# Tuning a helical minibinder against a DUF4214 domain

The starting design was a 63-residue minibinder with three helices, modelled against a DUF4214 domain-containing protein from an Acidobacteriota bacterium.

Target sequence: MKQIGNGVIVNQGNWQQQLEANKVAFSQAFVQRSRFTTAYPTSMAPATFVDQLFTKVGVTPSATDRNTAIGEFNNAADISDVAARGRALRDVAENASLQQQELNRAFVLMQYFGYLRRDPNGGQDTDYTGYDFWLTKLNQFNGNFINAEMVKAFIESSEYRGRF

Starting binder: DDDFSLERFEERLAEMSGLPSSVVREQFRHLRIEPKFYRDVDRRQFNKRAIAFLLAVFRAVVR

Co-folded model of the target and the binder:
């Protein structure tokens, strides 16, 4: 039971804790959506469910990663348990190889919408050419955009500087 | 203006993921992705990781 007078962790502006809580709630809601239960019926055996999730997202998991996701069902009352399915979904979605790719994509999208106030195919870029260029550079340097100097080039671009 | 940026972000993310923009907007609300995501360092980190998580999860239900 959370202590009312000592809810500092819950009430602090610590964004990592807030994000964690949001992911838990989101995942439980997401696995209950009809689009999800149509693709992954609640009657699926846990191993089948996990294997199809990894296959669909394009990840070949290690045995440890696979067993961790399947193990989320170990204390569930049955295989349809919303919390267990949500935890398994998170184990798949947060797999290191998948997460790094999606962090790169999220970062590039935020640069376009956060600094240039346009989508990747608007303004001077009439398609996704600029977006694909920066995504390619980021991927070439294994997600280390500091070494790829992506942020520096983006900030120094004539389009960005023209807004200031 | 901030609503404009978030709405365009939602529309483009929906296009990239193959989901309706209304679905993406609902997921942003569930993840508490804030409209002013580019002005606050902590909010940018929060939004980046939330969006990356959302992109990963969307892969499980699209194509």
């Amino acid at each position: 039971m959370k202590q009312i007078g000592n809810g500092v962790i819950v009430n602090q502006g610590n964004w990592q804790q807030q994000l964690e809580a949001n992911k838990v709630a989101f995942s439980q809601a997401f696995v209950q959506r009809s689009r999800f239960t149509t693709a992954y019926p609640t009657s699926m055996a846990p191993a089948t469910f996990v294997d199809q999730l990894f296959t669909k997202v394009g990840v070949t998991p290690s045995a440890t990663d696979r067993n961790t996701a399947i193990g989320e069902f170990n204390n569930a009352a049955d295989i349809s348990d919303v919390a267990a399915r949500g935890r398994a979904l998170r184990d798949v979605a947060e797999n290191a190889s998948l997460q790094q790719q999606e962090l790169n994509r999220a970062f590039v999208l935020m640069q376009y919408f956060g600094y240039l106030r346009r989508d990747p195919n608007g303004g001077q870029d009439t398609d996704y050419t600029g977006y694909d260029f920066w995504l390619t550079k980021l991927n070439q340097f294994n997600g280390n955009f500091i070494n790829a100097e992506m942020v520096k080039a983006f900030i120094e671009s004539s389009e960005y500087r023209g807004r200031f | 203006d901030d609503d404009f940026s978030l709405e365009r972000f939602e529309e483009r993310l929906a296009e990239m993921s193959g989901l309706p923009s209304s679905v993406v907007r609902e997921q942003f609300r569930h993840l508490r992705i804030e409209p002013k995501f580019y002005r606050d360092v902590d909010r940018r980190q929060f939004n980046k990781r939330a969006i990356a998580f959302l992109l990963a999860v969307f892969r499980a239900v699209v194509r």

The binder's third helix made most of the contacts, running from target W15 past a hydrophobic surface that included F26, F30, L103 and M110, and ending near target Y40. Helix 1 leaned on target F113, while helix 2 touched target F26 and R33.

All structures and binding outcomes here were computed, not measured. Each step was compared with the baseline, meaning the best design up to that point.

## Step 1: R8K, N47M and L54V

Binder R8 had packed on target F113 and hydrogen-bonded to the R117 backbone. Binder N47 lay against target M110, and binder L54 against target F26. Changing all three gave a predicted loss, with no reliable placement of the binder. Shortening two contacting side chains may have loosened the fit, but no single change could be blamed.

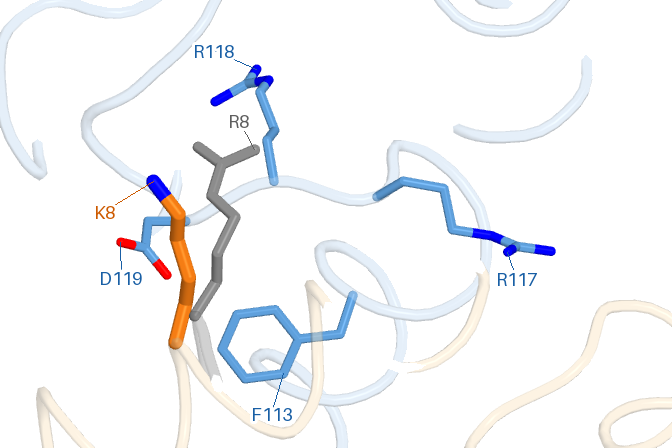
Binder R8K near target F113, R117 and D119, with the old side chain gray, the new one orange and target residues blue. Here and below, any dashes link polar atoms that lie close in one sampled model; the discussion ignores those that don't recur across predictions.

## Step 2: L19E

Binder L19, in the loop after helix 1, had rested against target R35. Glutamate there was predicted to be neutral. It formed a salt bridge with target R33, while some packing on target W15 disappeared elsewhere. This arginine-bearing patch apparently accepted either a nonpolar or an acidic neighbor.

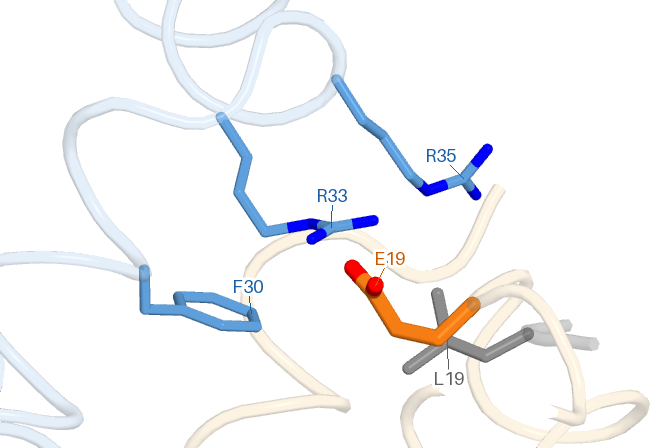
Binder L19E with target F30, R33 and R35, the old binder overlaid on the new pose.

## Step 3: F9L, D42G and K48R

Binder F9 had packed on target L109 and F113, binder D42 on target W15, and binder K48 on target L103, F107 and M110. The variant came out level in the prediction. Leucine and arginine kept their predecessors' partners, the arginine adding a hydrogen bond to the target L103 backbone, while glycine hardly reached W15. Preserving side-chain character at 9 and 48 probably preserved the fit.

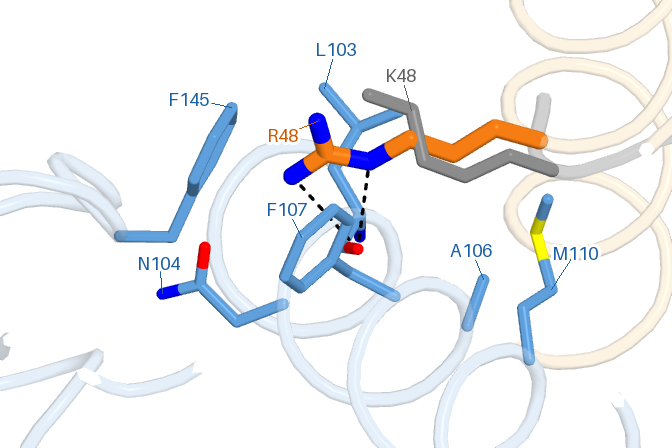
Binder K48R beside target L103, F107 and M110.

## Step 4: S5A, D42E and F46Y

Binder S5 had only grazed target F113. In helix 3, binder D42 touched target W15, and binder F46 packed on target W15, Q18 and L19. Together the changes gave a predicted gain and became the baseline.

Binder A5 now lay against target R117 and R118. The longer E42 reached target N11 and hydrogen-bonded to W15, while binder Y46 met target V8, V10, W15 and L19. Fuller coverage around the tryptophan may have helped, though the three contributions could not be separated.

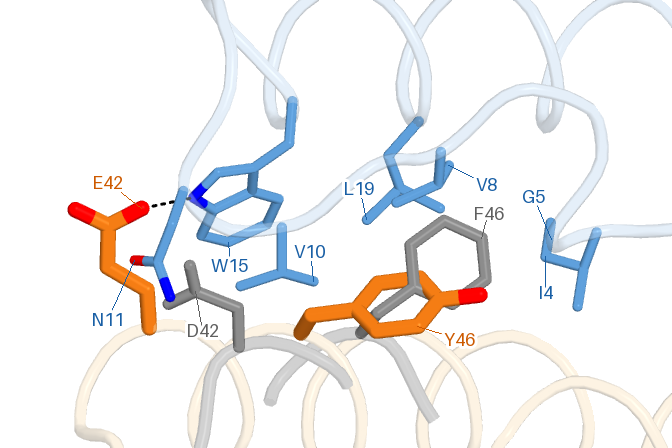
Binder F46Y and D42E around target V8, V10, N11, W15 and L19.

## Step 5: Q27S

Binder Q27, in helix 2, had hydrogen-bonded to the backbone of target K2 and I4 and packed on target Q3 and F26. With serine, the design came out far ahead in the prediction, and the change was carried forward.

Serine kept only the F26 contact. Elsewhere, binder A5 gained a backbone-to-backbone hydrogen bond with target F113, and binder R12 packed on target D119. Releasing the target's N-terminus perhaps let the binder settle better, since the local contacts alone did not explain the gain.

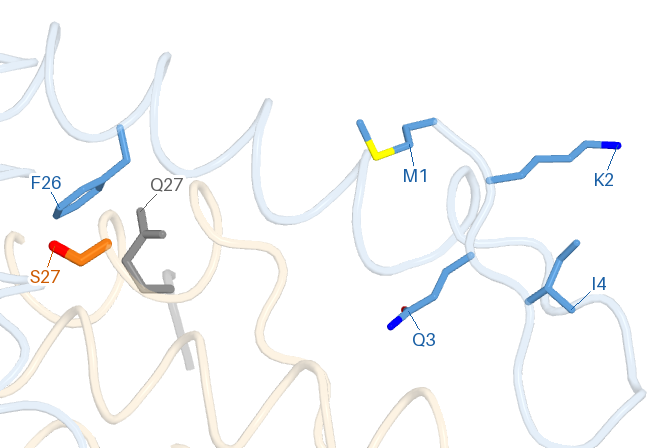
Binder Q27S with target K2, Q3, I4 and F26.

## Step 6: R8D, E42W and R59Y

Binder R8 had touched target F113, and binder E42 target W15. Binder R59 packed on target V57 and formed a salt bridge with E102, close to the like-charged R105. The predicted effect was strongly negative, and no trustworthy pose emerged. Removing two positive charges and adding two bulky rings left several possible causes.

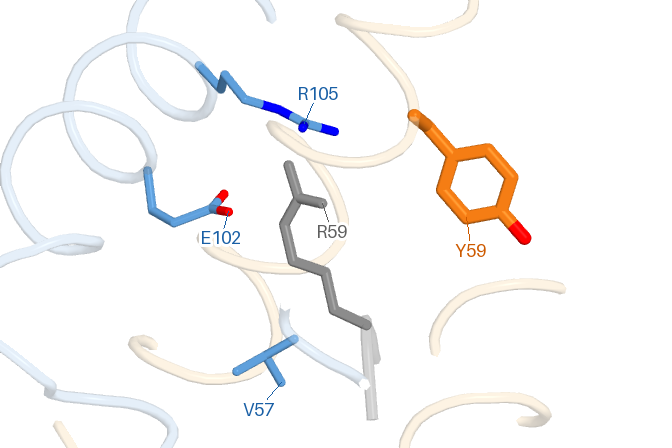
Binder R59Y, overlaid on the baseline pose, with target V57, E102 and R105.

## Step 7: Y46L

In the baseline, binder Y46 packed on target W15, Q18 and L19 and hydrogen-bonded to N22. The leucine variant was expected to be a much weaker binder. It touched only target V8 and W15, and binder A5 lost its backbone bond to target F113. Leucine probably could not cover this patch as an aromatic ring did, and it had no hydroxyl to offer N22.

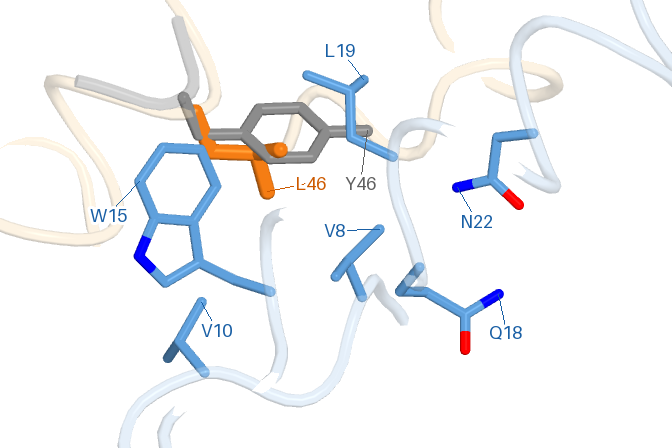
Binder Y46L among target V8, W15, Q18, L19 and N22.

## Step 8: R59Y

This change was now made alone, replacing the binder arginine that packed on target V57 and paired with E102. It was predicted to be strongly deleterious. Tyrosine packed against and hydrogen-bonded to both target E102 and R105, but the salt bridge and V57 contact were gone. Those new bonds apparently could not replace a flexible, positive side chain. This change alone might have accounted for the predicted loss in step 6.

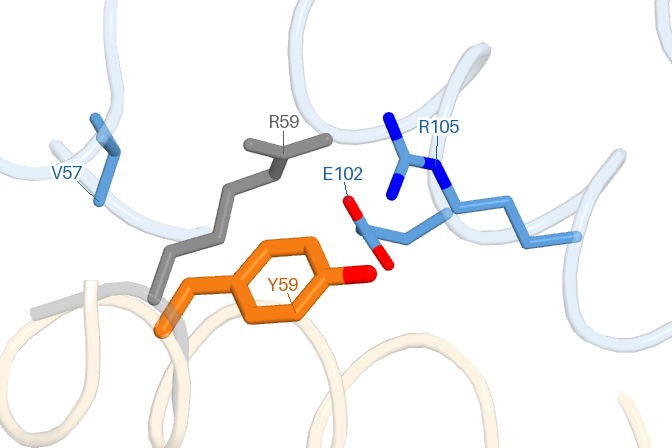
Binder R59Y facing target V57, E102 and R105.

## Step 9: S27W, Y46N and L55K

Binder S27 had touched target F26, binder Y46 covered the target's W15 patch, and binder L55 packed on target R105, A106 and L109. The variant fell far behind in the prediction and could not be placed with confidence. Losing the ring at 46 was a likely contributor, although bulk at 27 or a lysine beside target R105 could also have hurt.

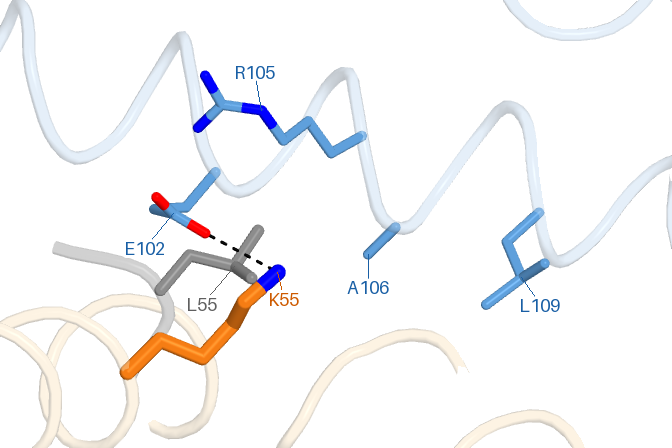
Binder L55K near target E102, R105, A106 and L109.

## Step 10: F9M, K48R and A52R

Binder F9 had contacted target L109 and F113, binder K48 target L103, F107 and M110, and binder A52 target E102 and L103. The result was a large predicted loss, without a dependable pose. Since K48R had been tolerated in step 3, suspicion fell on the other two, particularly an arginine crowding the space of an alanine.

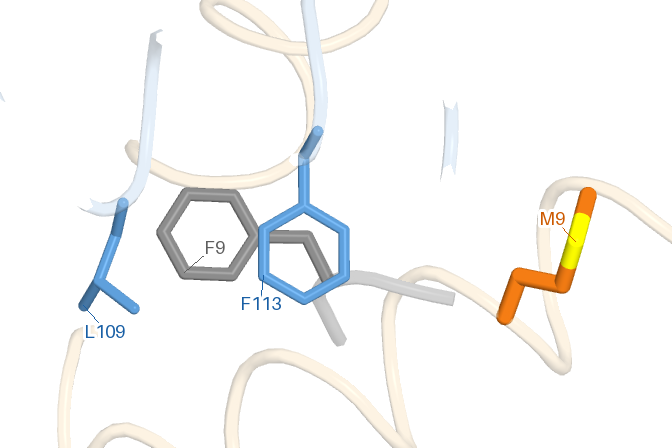
Binder F9M, overlaid on the baseline pose, with target L109 and F113.

## Step 11: D3K

Binder D3, in the N-terminal loop, had made only glancing contact with target G114 and R117. Reversing its charge had a strongly negative predicted effect. Lysine found no steady partner, the binder shifted, and binder A5 and R12 lost interactions with target F113. Repulsion from target R117 was a plausible cause, despite how little the aspartate had touched.

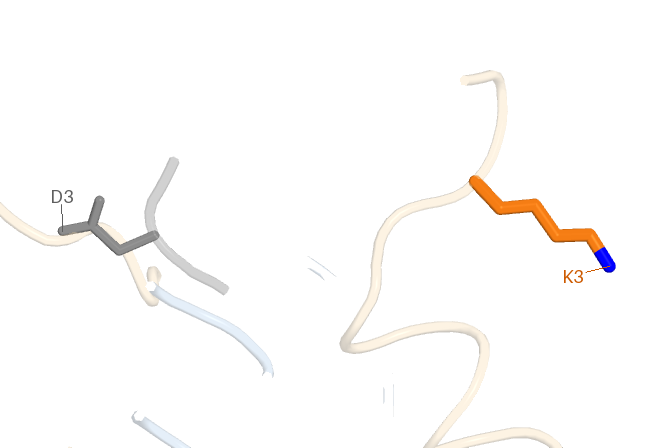
Binder D3K, with the old binder overlaid on the new pose and no target residue close enough to draw.

## Step 12: Y46E, F53H and R59E

Binder Y46 had covered the target's W15 patch, and binder R59 paired with target E102. Between them, binder F53 nestled among target K23, F26, R90, A93 and E94. This combination came out far behind in the prediction, with no credible binding pose. It disturbed two positions already seen to be sensitive, so the histidine's own effect remained unknown.

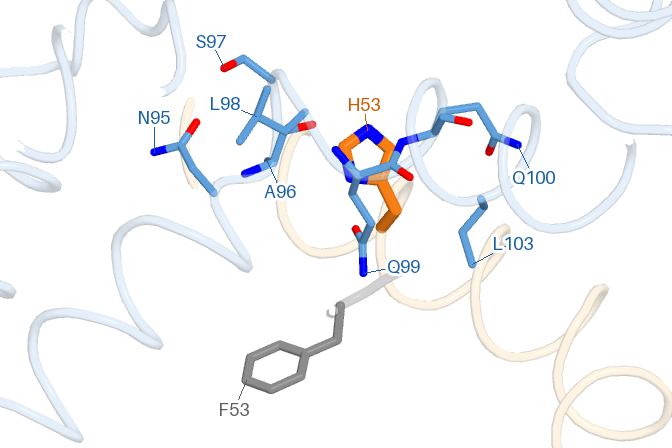
Binder F53H, overlaid on the baseline pose, near target A96, L98 and Q99.

## Step 13: A5S, F9A and A60R

Binder A5 had bonded to the target F113 backbone and packed on F113 and R117. Binder F9 lay on target L109 and F113, and the backbone of binder A60 hydrogen-bonded to target Y40. The changes were predicted to be highly deleterious, and the pose became uncertain. Lost hydrophobic packing at 9 and crowding at 60 were both reasonable explanations.

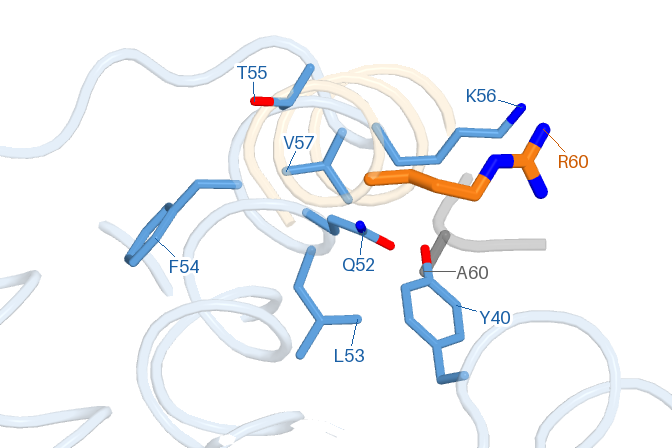
Binder A60R, overlaid on the baseline pose, with target Y40, L53, K56 and V57.

## Step 14: R12K and R49K

Binder R12 had packed on target F113, formed a salt bridge with D119 and hydrogen-bonded to N121 and Y128. Binder R49 lay on target W15 and L19. Predicted binding was essentially unchanged. Binder K12 kept only target F113 and Y128, while K49 retained both partners, suggesting that neither position strictly required arginine.

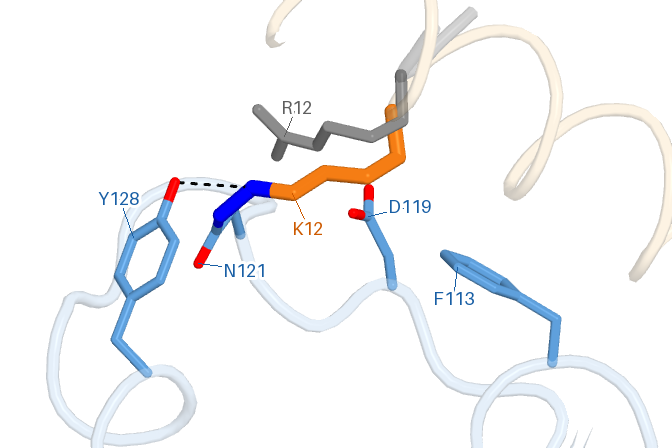
Binder R12K with target F113, D119, N121 and Y128.

## Step 15: L19S, F58R and R59K

Binder L19 had rested on target R35 and binder F58 on target F30, while binder R59 paired with target E102. The variant was expected to be a far weaker binder. The pose shifted, with serine scarcely touching the target and R58 making no lasting contact. Lysine preserved the contacts at 59, so lost packing at 58 or 19 seemed the likelier cause.

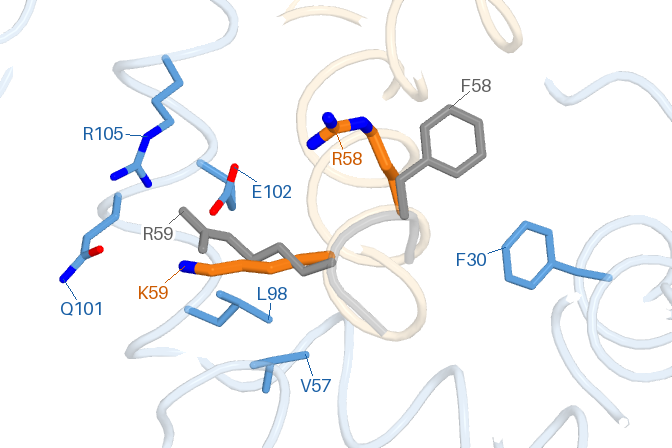
Binder R59K and F58R with target F30, V57, E102 and R105.

## Step 16: F9L, R12K and H30E

Binder F9 and R12 had shared target F113, also reaching L109 and D119 respectively, and binder H30 touched target F26. The set was predicted to be neutral. Leucine and lysine retained those partners, and binder E30 added a salt bridge with target R33. As in step 2, pairing with that arginine brought no net predicted gain, perhaps because exposed ion pairs compete with water.

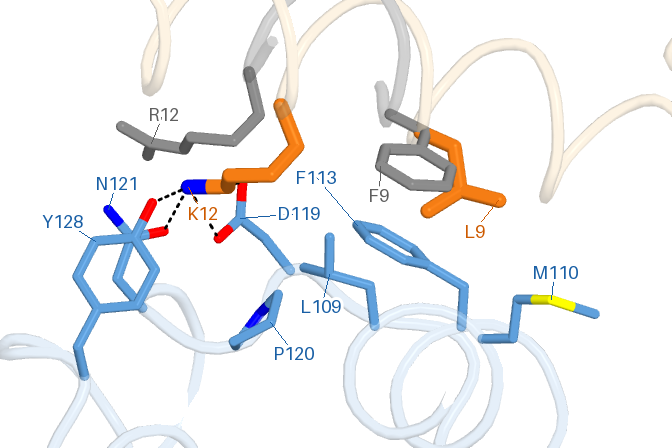
Binder R12K and F9L with target L109, F113, D119 and Y128.

## Step 17: P35G, Q45E and A60R

Binder P35 had no persistent target contact, binder Q45 packed on target W15, and binder A60 bonded through its backbone to target Y40. A large predicted loss followed, and the binder had no well-defined position. A60R had now appeared in two such variants, though never alone, and glycine might also have loosened the loop.

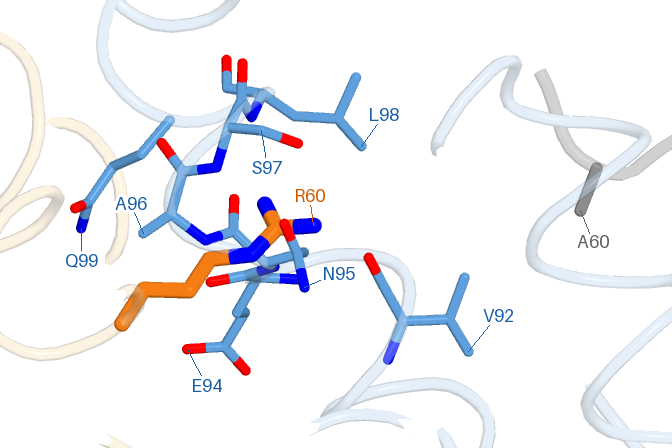
Binder A60R, overlaid on the baseline pose, near target V92, E94 and L98.

## Step 18: F4L and Q45A

Binder F4 had packed on target M110, and binder Q45 on target W15. The predicted effect was sharply negative, again without a reliable pose. Both replacements were smaller and may have thinned the packing at two separate patches, but their shares were unresolved.

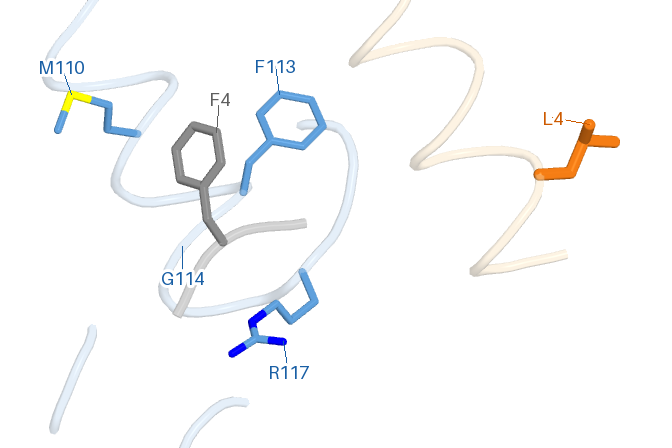
Binder F4L, overlaid on the baseline pose, with target M110, F113, G114 and R117.

## Step 19: A60T and V62K

Binder A60 and V62 had made backbone hydrogen bonds to target Y40 and K56, respectively. The pair was predicted to be beneficial and was kept. Both bonds survived, and threonine added packing on target L53 and L89, while binder D3 gained a salt bridge with target R117. Threonine probably filled a small hydrophobic space, although a contribution from the lysine could not be excluded.

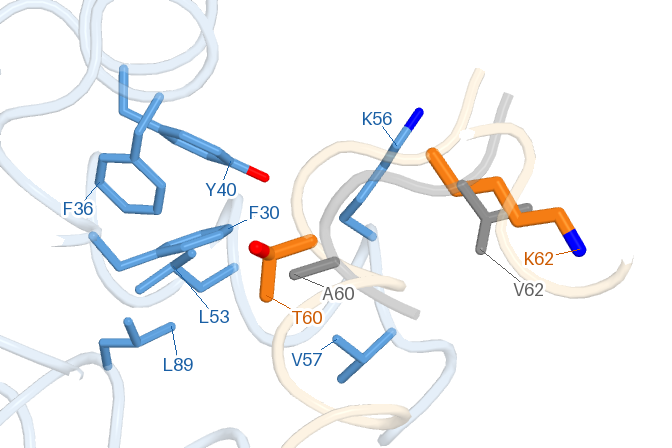
Binder A60T and V62K with target Y40, L53, K56 and L89.

## The resulting design

The best design overall carried S5A, Q27S, D42E, F46Y, A60T and V62K. It came out far ahead of the start in the prediction, with a confidently modelled interface.

Final binder: DDDFALERFEERLAEMSGLPSSVVRESFRHLRIEPKFYRDVERRQYNKRAIAFLLAVFRTVKR

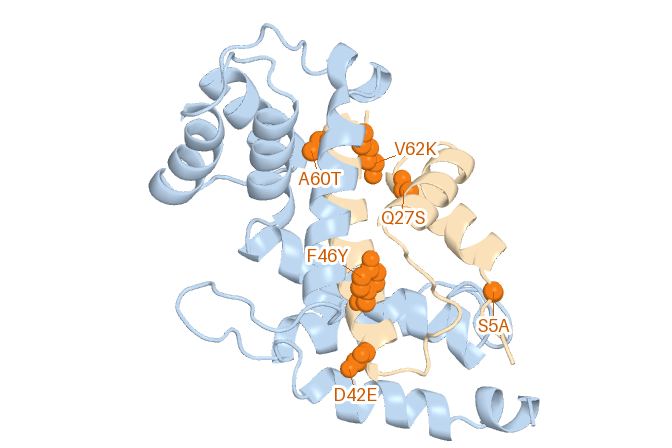
The final complex, with the target pale blue, the binder pale orange and side chains that differ from the start as orange spheres.

## What this target wants from a binder

The predictions favored a hydrophobic face on helix 3, with binder I51, F53, L54, V57, F58 and V61 covering the surface around target F26, F30, A93 and M110. Single changes gave the clearest preferences: an aromatic ring at binder 46 beside target W15, a small serine at 27 near target F26, a positive side chain at 59 opposite target E102, and aspartate rather than lysine at 3 near target R117.

Combined changes more tentatively supported alanine at binder 5, glutamate at 42 and threonine at 60. Around target F113, phenylalanine or leucine served at binder 9, and arginine or lysine at 12.

The predictions argued against shrinking the ring at 46 or losing the charge at 59 and, less certainly, against arginine at binder 52, 58 or 60. Extra polar contacts were no guarantee of a predicted gain: salt bridges to target R33 brought none, whereas the largest came from a change that gave up hydrogen bonds to the target's N-terminus.